The target is a DUF3558 domain-containing protein from Mycobacteroides, possibly just one domain of it. Its site spans strands, loops and helix, mixing hydrophobic side chains with charged ones. The binder is a nanobody, numbered sequentially rather than by an antibody scheme. All structures and outcomes here are computed; none is measured.

Target sequence: MTSLRAACALTLAITCASCGQPDRPEPVASEAPTSALAPLDLGRSDGTTFDPCHAFTPSELRNWGLTPQQVYAVGGVNTGLRGCEWESASNTEIWNLNMFVSNVTVQSMWDKGEKKIAVAGVDAAQHQEPEMCVVTLPAQRSSVSVNLGGDSGRAGIDLCAKAVEIAKGTLPKIPK

Starting nanobody: EVQLVESGGGLVQAGGSLRLSCVASGIDFASEYFAWYRQPPGNERDWVATIKDDKIIYADSVKGRFTVSRDNAKNTLYLQMNSLEPEDTATYYCWDRNLLIWGQGTLVTVSS

Co-folded model of the target and the binder:
Amino acid sequence: MTSLRAACALTLAITCASCGQPDRPEPVASEAPTSALAPLDLGRSDGTTFDPCHAFTPSELRNWGLTPQQVYAVGGVNTGLRGCEWESASNTEIWNLNMFVSNVTVQSMWDKGEKKIAVAGVDAAQHQEPEMCVVTLPAQRSSVSVNLGGDSGRAGIDLCAKAVEIAKGTLPKIPK
Amino acid sequence: EVQLVESGGGLVQAGGSLRLSCVASGIDFASEYFAWYRQPPGNERDWVATIKDDKIIYADSVKGRFTVSRDNAKNTLYLQMNSLEPEDTATYYCWDRNLLIWGQGTLVTVSS
């Protein structure tokens, strides 16, 4: 007899959802294989632990031609977009890098007609406009965009080639 | 919920005008970068115009006929289309650069 219950308090998953409050990272993202069946909320950016704002050393940023100081930082896991911006270090090649995490997936970008490319053997998406190139990498259940923009023809570089270069350097930093 | 919703499409005679709207929700509209695209029936999606910061860039095929504007208080992006031609027949989409999301589209048909 006996129904012993077990009501082990199943508080953790919901508590982590309420940790959508700003003081806690989302430690259970790796434990959500069953939630992979449901789409993530595009109003959040919580499908990866990757942090673009702290992933690179000043030397790595300078090697790409960027000043190492961030000029812009936005968001957290509880907003639809999080990441940072850097400016080119040149006075004659004027461009910037925005590196952002969102819950938009690379698969969904391909489904909407974005170009499929390979970056160091990883399937990625590319979106190109006259003054912009975006290379988007898979990152756990999220994506990381390497988003380069020019200014009125003053970039002076091949934005898509540079975006691929930065994406190659970003891949080893993205958690599995 | 984060989404983009286009409206204002319809049937119009050649030489006519339409204004499309794209209402954004769940995002900080004033700081986002947007583009208009169109997909003619049976063809690939074509770039129409981009708003980047306070600059607007148009495709050559629409320059002088189409005007992009926005109303930050209403979270709305507009595409004013004048001097419409049958070749402008397409489903028109707005796109958010930073979030990489699309609206569902609004159909514009230009009859001769």

Initially, the binder's CDR3 loop lies across target Leu81, Met109, Met132 and Val134, while binder Tyr37 and Thr50 hydrogen-bond to target Glu129. Each mutant is built from, and compared with, the incumbent, the best design so far. Replacements are always in the binder.

What happens with isoleucine in place of Asn98 and threonine in place of Leu100?

Result: Computed binding goes down. Asn98 originally rests against target Leu81 and Phe100, and Leu100 against target Met109 and Val134. Threonine offers less hydrophobic surface, but the mutant cannot be placed reliably, so the cause is uncertain.

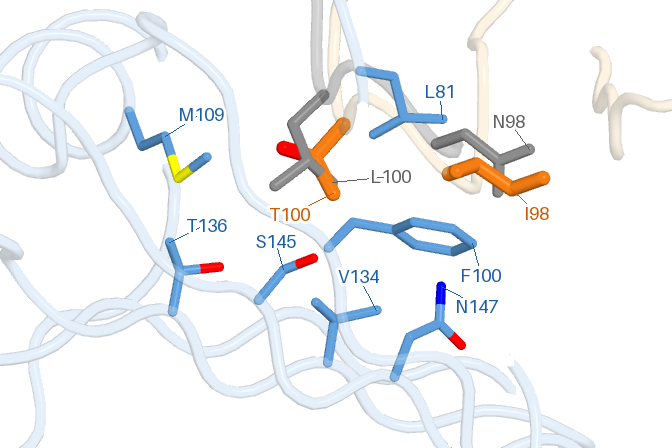
Isoleucine 98 and threonine 100 near target Leu81, Phe100, Met109 and Val134, with old side chains gray, new ones orange and target residues blue. These views use one predicted model apiece and draw its polar contacts as dashes; the text goes by what most predictions agree on, which may be fewer bonds.

What about arginine in place of Lys55 and valine in place of Arg97?

Result: Computed binding drops sharply. Lys55 only grazes target Asp151, whereas Arg97 lies against target Met132 and hydrogen-bonds to target Asn147. Valine lacks that reach and polarity, a possible explanation, though no dependable model of the complex emerges.

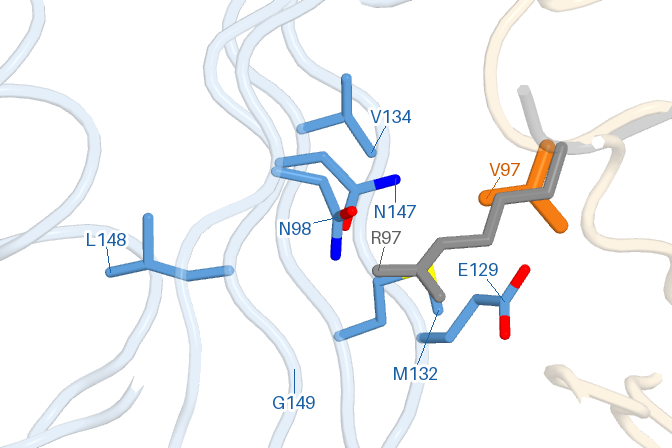
Valine in place of Arg97, near target Glu129, Met132 and Asn147.

How does the binder fare with arginine in place of Thr50 and isoleucine in place of Leu100?

Result: Down goes computed binding. The pair removes the hydroxyl bonded to target Glu129 and reshapes the side chain against target Met109 and Val134. The mutant's position is too uncertain to read new contacts.

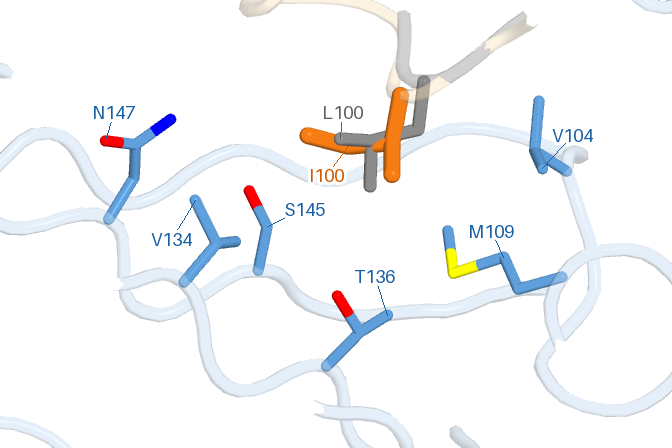
Isoleucine in place of Leu100, near target Met109 and Val134.

What comes of leucine in place of Ile57 and tyrosine in place of Leu99?

Result: Computed binding goes up a lot, making this the incumbent. Leu57, in CDR2, settles against target Glu131, which isoleucine only brushed. Tyr99 keeps the contact with target Leu81 and also covers target Gly80. Either closer fit could contribute.

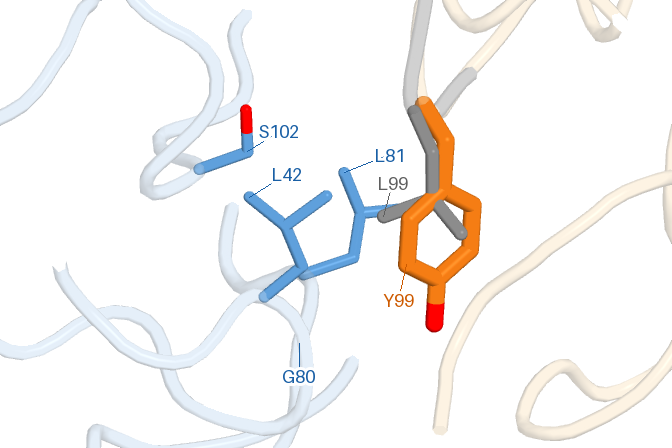
Tyrosine in place of Leu99, near target Gly80 and Leu81.

And glycine in place of Asp53, with leucine in place of Tyr99?

Result: Computed binding falls steeply. Position 53 has no stable target contact either way, and Leu99 trades target Gly80 for target Val104. The whole binder shifts, gaining a salt bridge from Lys52 to target Glu85 but losing contacts made by framework residues Tyr37, Arg45 and Trp47. Glycine may loosen CDR2, though its effect is not isolated.

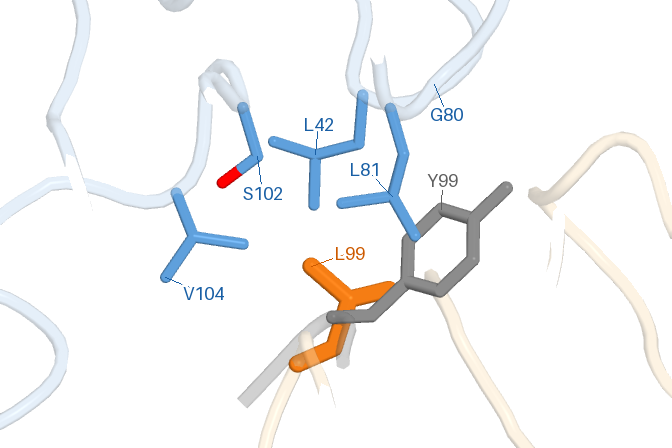
Leucine in place of Tyr99, near target Gly80, Leu81 and Val104.

What if serine in place of Tyr33 accompanies leucine in place of Tyr99?

Result: Computed binding climbs substantially, and both replacements join Leu57 in the incumbent. Neither residue at 33 touches the target steadily, and Leu99 covers target Gly80 and Leu81 as tyrosine did. Binder Arg97, however, gives up its side-chain contacts with target Asn147 for a salt bridge to target Glu129. The smaller serine may make room for this rearrangement.

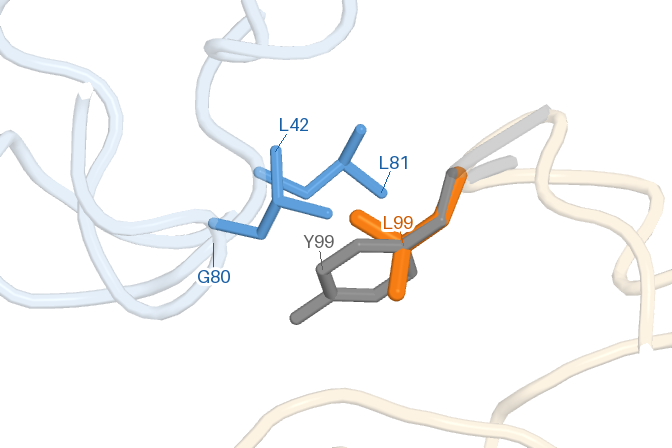
Leucine in place of Tyr99, near target Leu42, Gly80 and Leu81.

What follows from isoleucine in place of Glu32 and arginine in place of Lys55?

Result: Computed binding holds about level, so the incumbent stays. Position 32 loses its faint contact with target Leu81. Lys55 has been forming a salt bridge to target Asp151 and a hydrogen bond to target Ser152; arginine pairs with target Glu131 instead. One acidic partner may substitute for another.

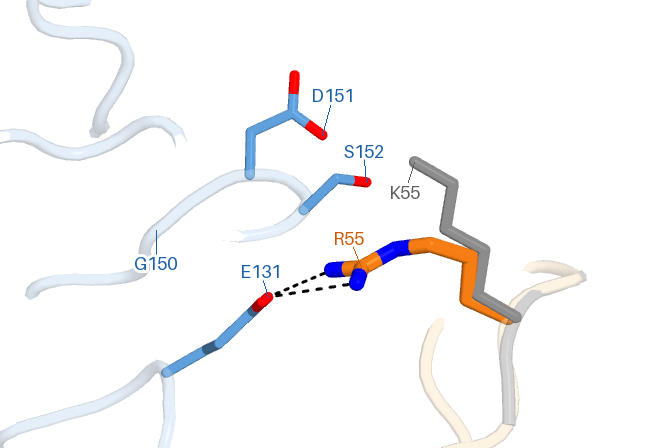
Arginine in place of Lys55, near target Glu131, Asp151 and Ser152.

How about serine in place of Leu99 and leucine in place of Ile101?

Result: There is a large fall in computed binding. Small, polar Ser99 only skims the target where leucine covered its Gly80 and Leu81. Position 101 swaps a marginal contact with target Val104 for one with target Leu42. Lost hydrophobic packing at 99 is the likelier cause.

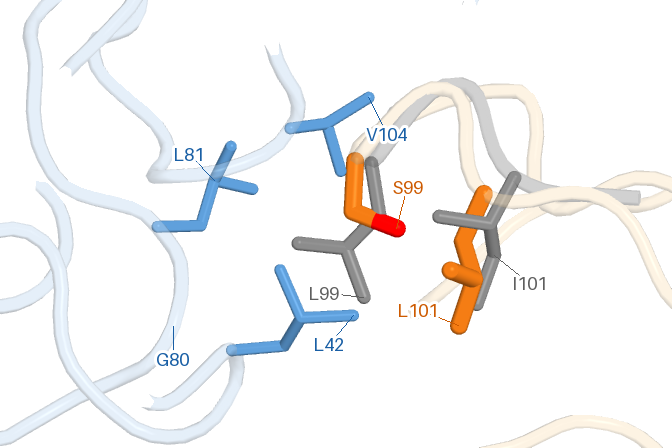
Serine 99 and leucine 101 near target Leu42, Gly80, Leu81 and Val104.

What does tyrosine do in place of both Arg97 and Leu99?

Result: Computed binding goes far down. Tyr99 retains leucine's partners. Tyr97 still touches target Met132, but offers target Glu129 a neutral hydrogen bond instead of a salt bridge, and its backbone bond to target Asn147 disappears. The missing charge plausibly matters.

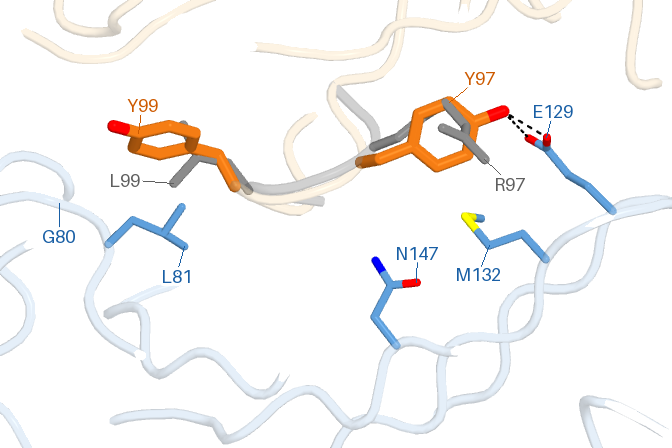
Tyrosines 97 and 99 near target Leu81, Glu129, Met132 and Asn147.

What happens with tyrosine in place of Glu32 and aspartate in place of Leu99?

Result: Computed binding suffers badly. Tyr32 loses glutamate's light touch on target Leu81, while Asp99 scarcely reaches that residue and leaves target Gly80. Binder Arg97 also loses its backbone bond to target Asn147. A short, charged side chain at 99 probably suits this nonpolar patch poorly.

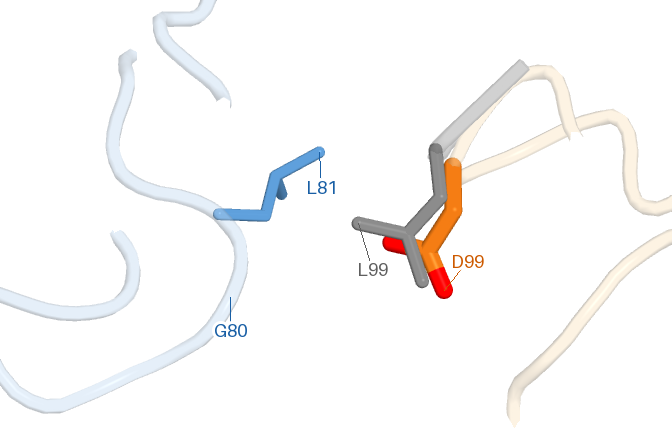
Aspartate in place of Leu99, near target Gly80 and Leu81.

And leucine in place of Thr50, with phenylalanine in place of Leu57?

Result: Computed binding declines. Leu50 leans on target Pro130 but cannot hydrogen-bond to target Glu129 as threonine does. Phe57 loses leucine's contact with target Glu131, and the bridge from binder Lys55 to target Asp151 breaks. The added bulk may fit this loop-rich edge less well.

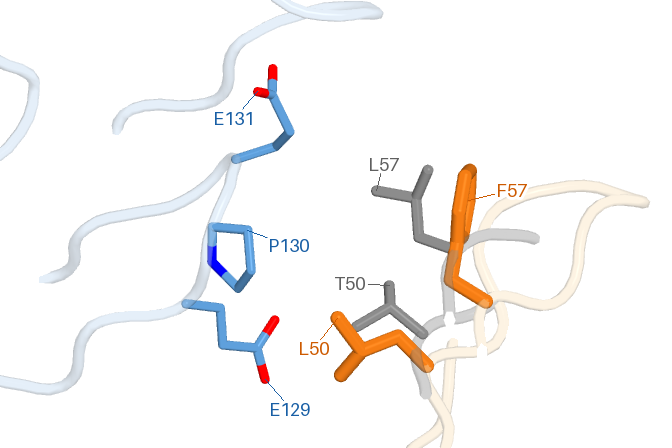
Leucine 50 and phenylalanine 57 near target Glu129, Pro130 and Glu131.

What about serine in place of Arg97 and asparagine in place of Leu99?

Result: Computed binding plunges. Ser97 still meets target Met132 but loses the bonds to target Glu129 and Asn147. Asn99 leaves target Leu81, just brushing target Gly80 and Val104. Giving up either the charge pair or the hydrophobic contact could be costly.

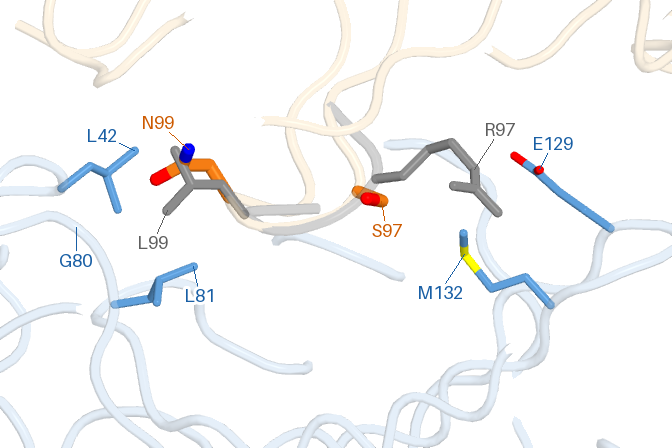
Serine 97 and asparagine 99 near target Leu81, Glu129 and Met132.

What does histidine in place of Glu32 do alone?

Result: Computed binding goes up, and His32 enters the incumbent. Both residues only graze target Leu81, and binder Leu99 actually slips off target Gly80, so the contacts do not explain the gain.

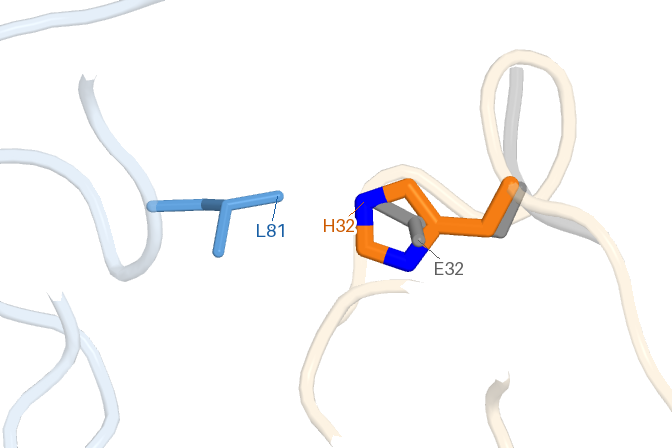
Histidine in place of Glu32, near target Leu81.

How does phenylalanine fare in place of Arg97?

Result: It brings computed binding down. The ring keeps the packing on target Glu129 and Met132 and adds target His127, while the backbone bond to target Asn147 survives. The salt bridge to target Glu129 is gone. With just one replacement, this is the clearest hint that extra packing cannot replace arginine's charge.

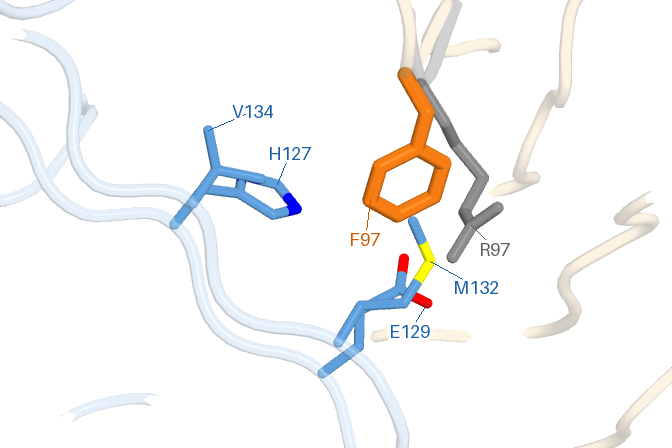
Phenylalanine in place of Arg97, near target His127, Glu129 and Met132.

What about glutamate in place of Thr50?

Result: Computed binding is essentially unchanged, and Thr50 stays. The hydrogen bond to target Glu129 gives way to two negative charges close together, while binder Leu99 moves from target Leu81 to target Val104. The contacts do not show why the repulsion is tolerated, but threonine's bond appears dispensable.

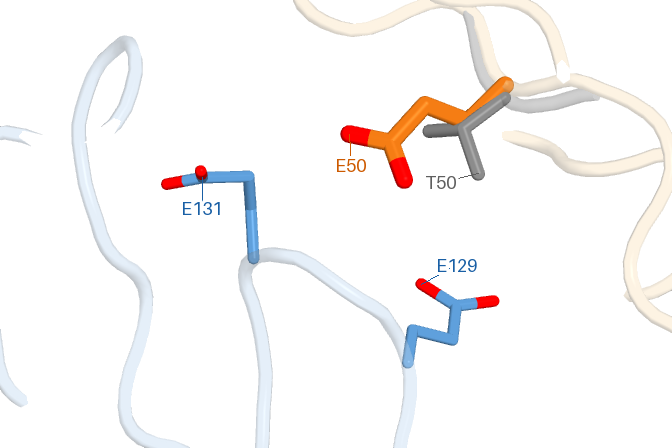
Glutamate in place of Thr50, near target Glu129 and Glu131.

What comes of arginine in place of Thr50 and histidine in place of Trp95?

Result: Computed binding goes down heavily. Arg50 trades the bond to target Glu129 for a salt bridge to target Glu131, from which binder Leu57 detaches. His95 keeps tryptophan's contact with target His127 but misses target Met132. Crowding at 50 or the smaller ring at 95 could be responsible.

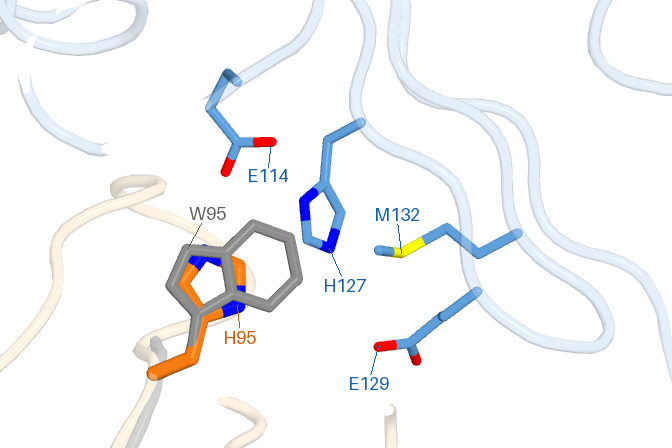
Histidine in place of Trp95, near target His127 and Met132.

And tyrosine in place of Leu99, with glutamine in place of Leu100?

Result: The mutant's computed binding is much lower. Tyr99 adds target Gly80 to the contact with target Leu81. Gln100 still lies against target Met109 and Val134 and gains a hydrogen bond to target Ser145, but binder Arg97 loses its backbone bond to target Asn147. Burying a polar amide may cost more than its new bond repays.

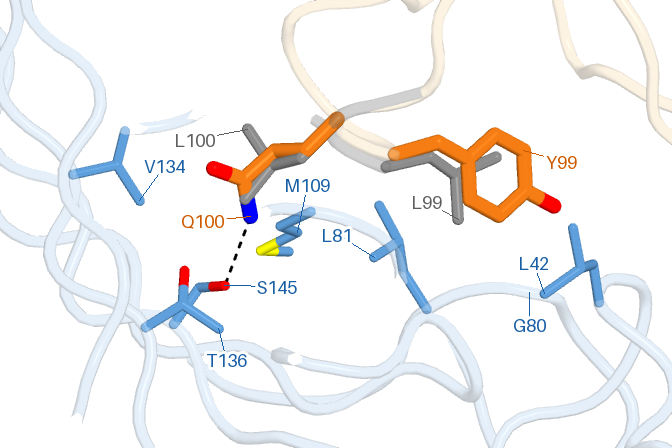
Tyrosine 99 and glutamine 100 near target Leu81, Met109, Val134 and Ser145.

The best design overall carries histidine in place of Glu32, serine in place of Tyr33 and leucine in place of Ile57, with position 99 back at leucine. Its computed binding is far above the start's, and its interface is predicted with confidence.

Final nanobody: EVQLVESGGGLVQAGGSLRLSCVASGIDFASHSFAWYRQPPGNERDWVATIKDDKILYADSVKGRFTVSRDNAKNTLYLQMNSLEPEDTATYYCWDRNLLIWGQGTLVTVSS

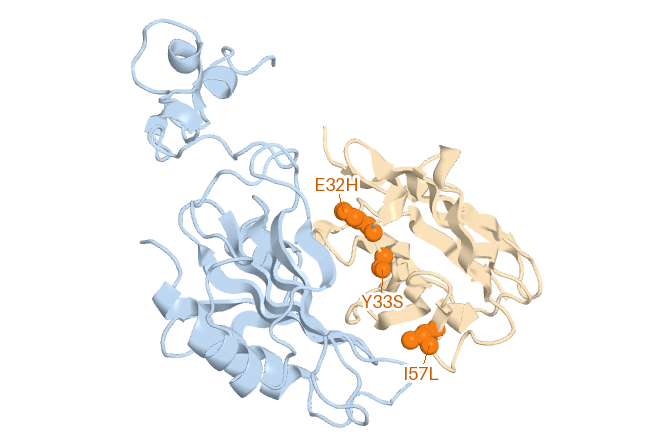
The final complex, with the target pale blue, the binder pale orange and side chains that differ from the start as orange spheres.

What does this target want? The predictions favor arginine at binder position 97, pairing with target Glu129 and lying against target Met132. They favor leucine at 99 and 100, against target Leu81 and the target's Met109 and Val134 patch respectively; tyrosine can also serve at 99. The preferred design keeps binder Trp95 against target His127 and Met132, Leu57 against target Glu131, and Lys55 paired with target Asp151. Its framework contributes too, through Tyr37, Arg45, Trp47 and Trp102. Histidine at 32 and serine at 33 accompany predicted gains despite making little or no target contact.

The predictions argue against neutral residues at 97, small polar or acidic ones at 99, polar ones at 100, and leucine or arginine at 50. Apart from position 97, these warnings rest on paired replacements, so they are less certain.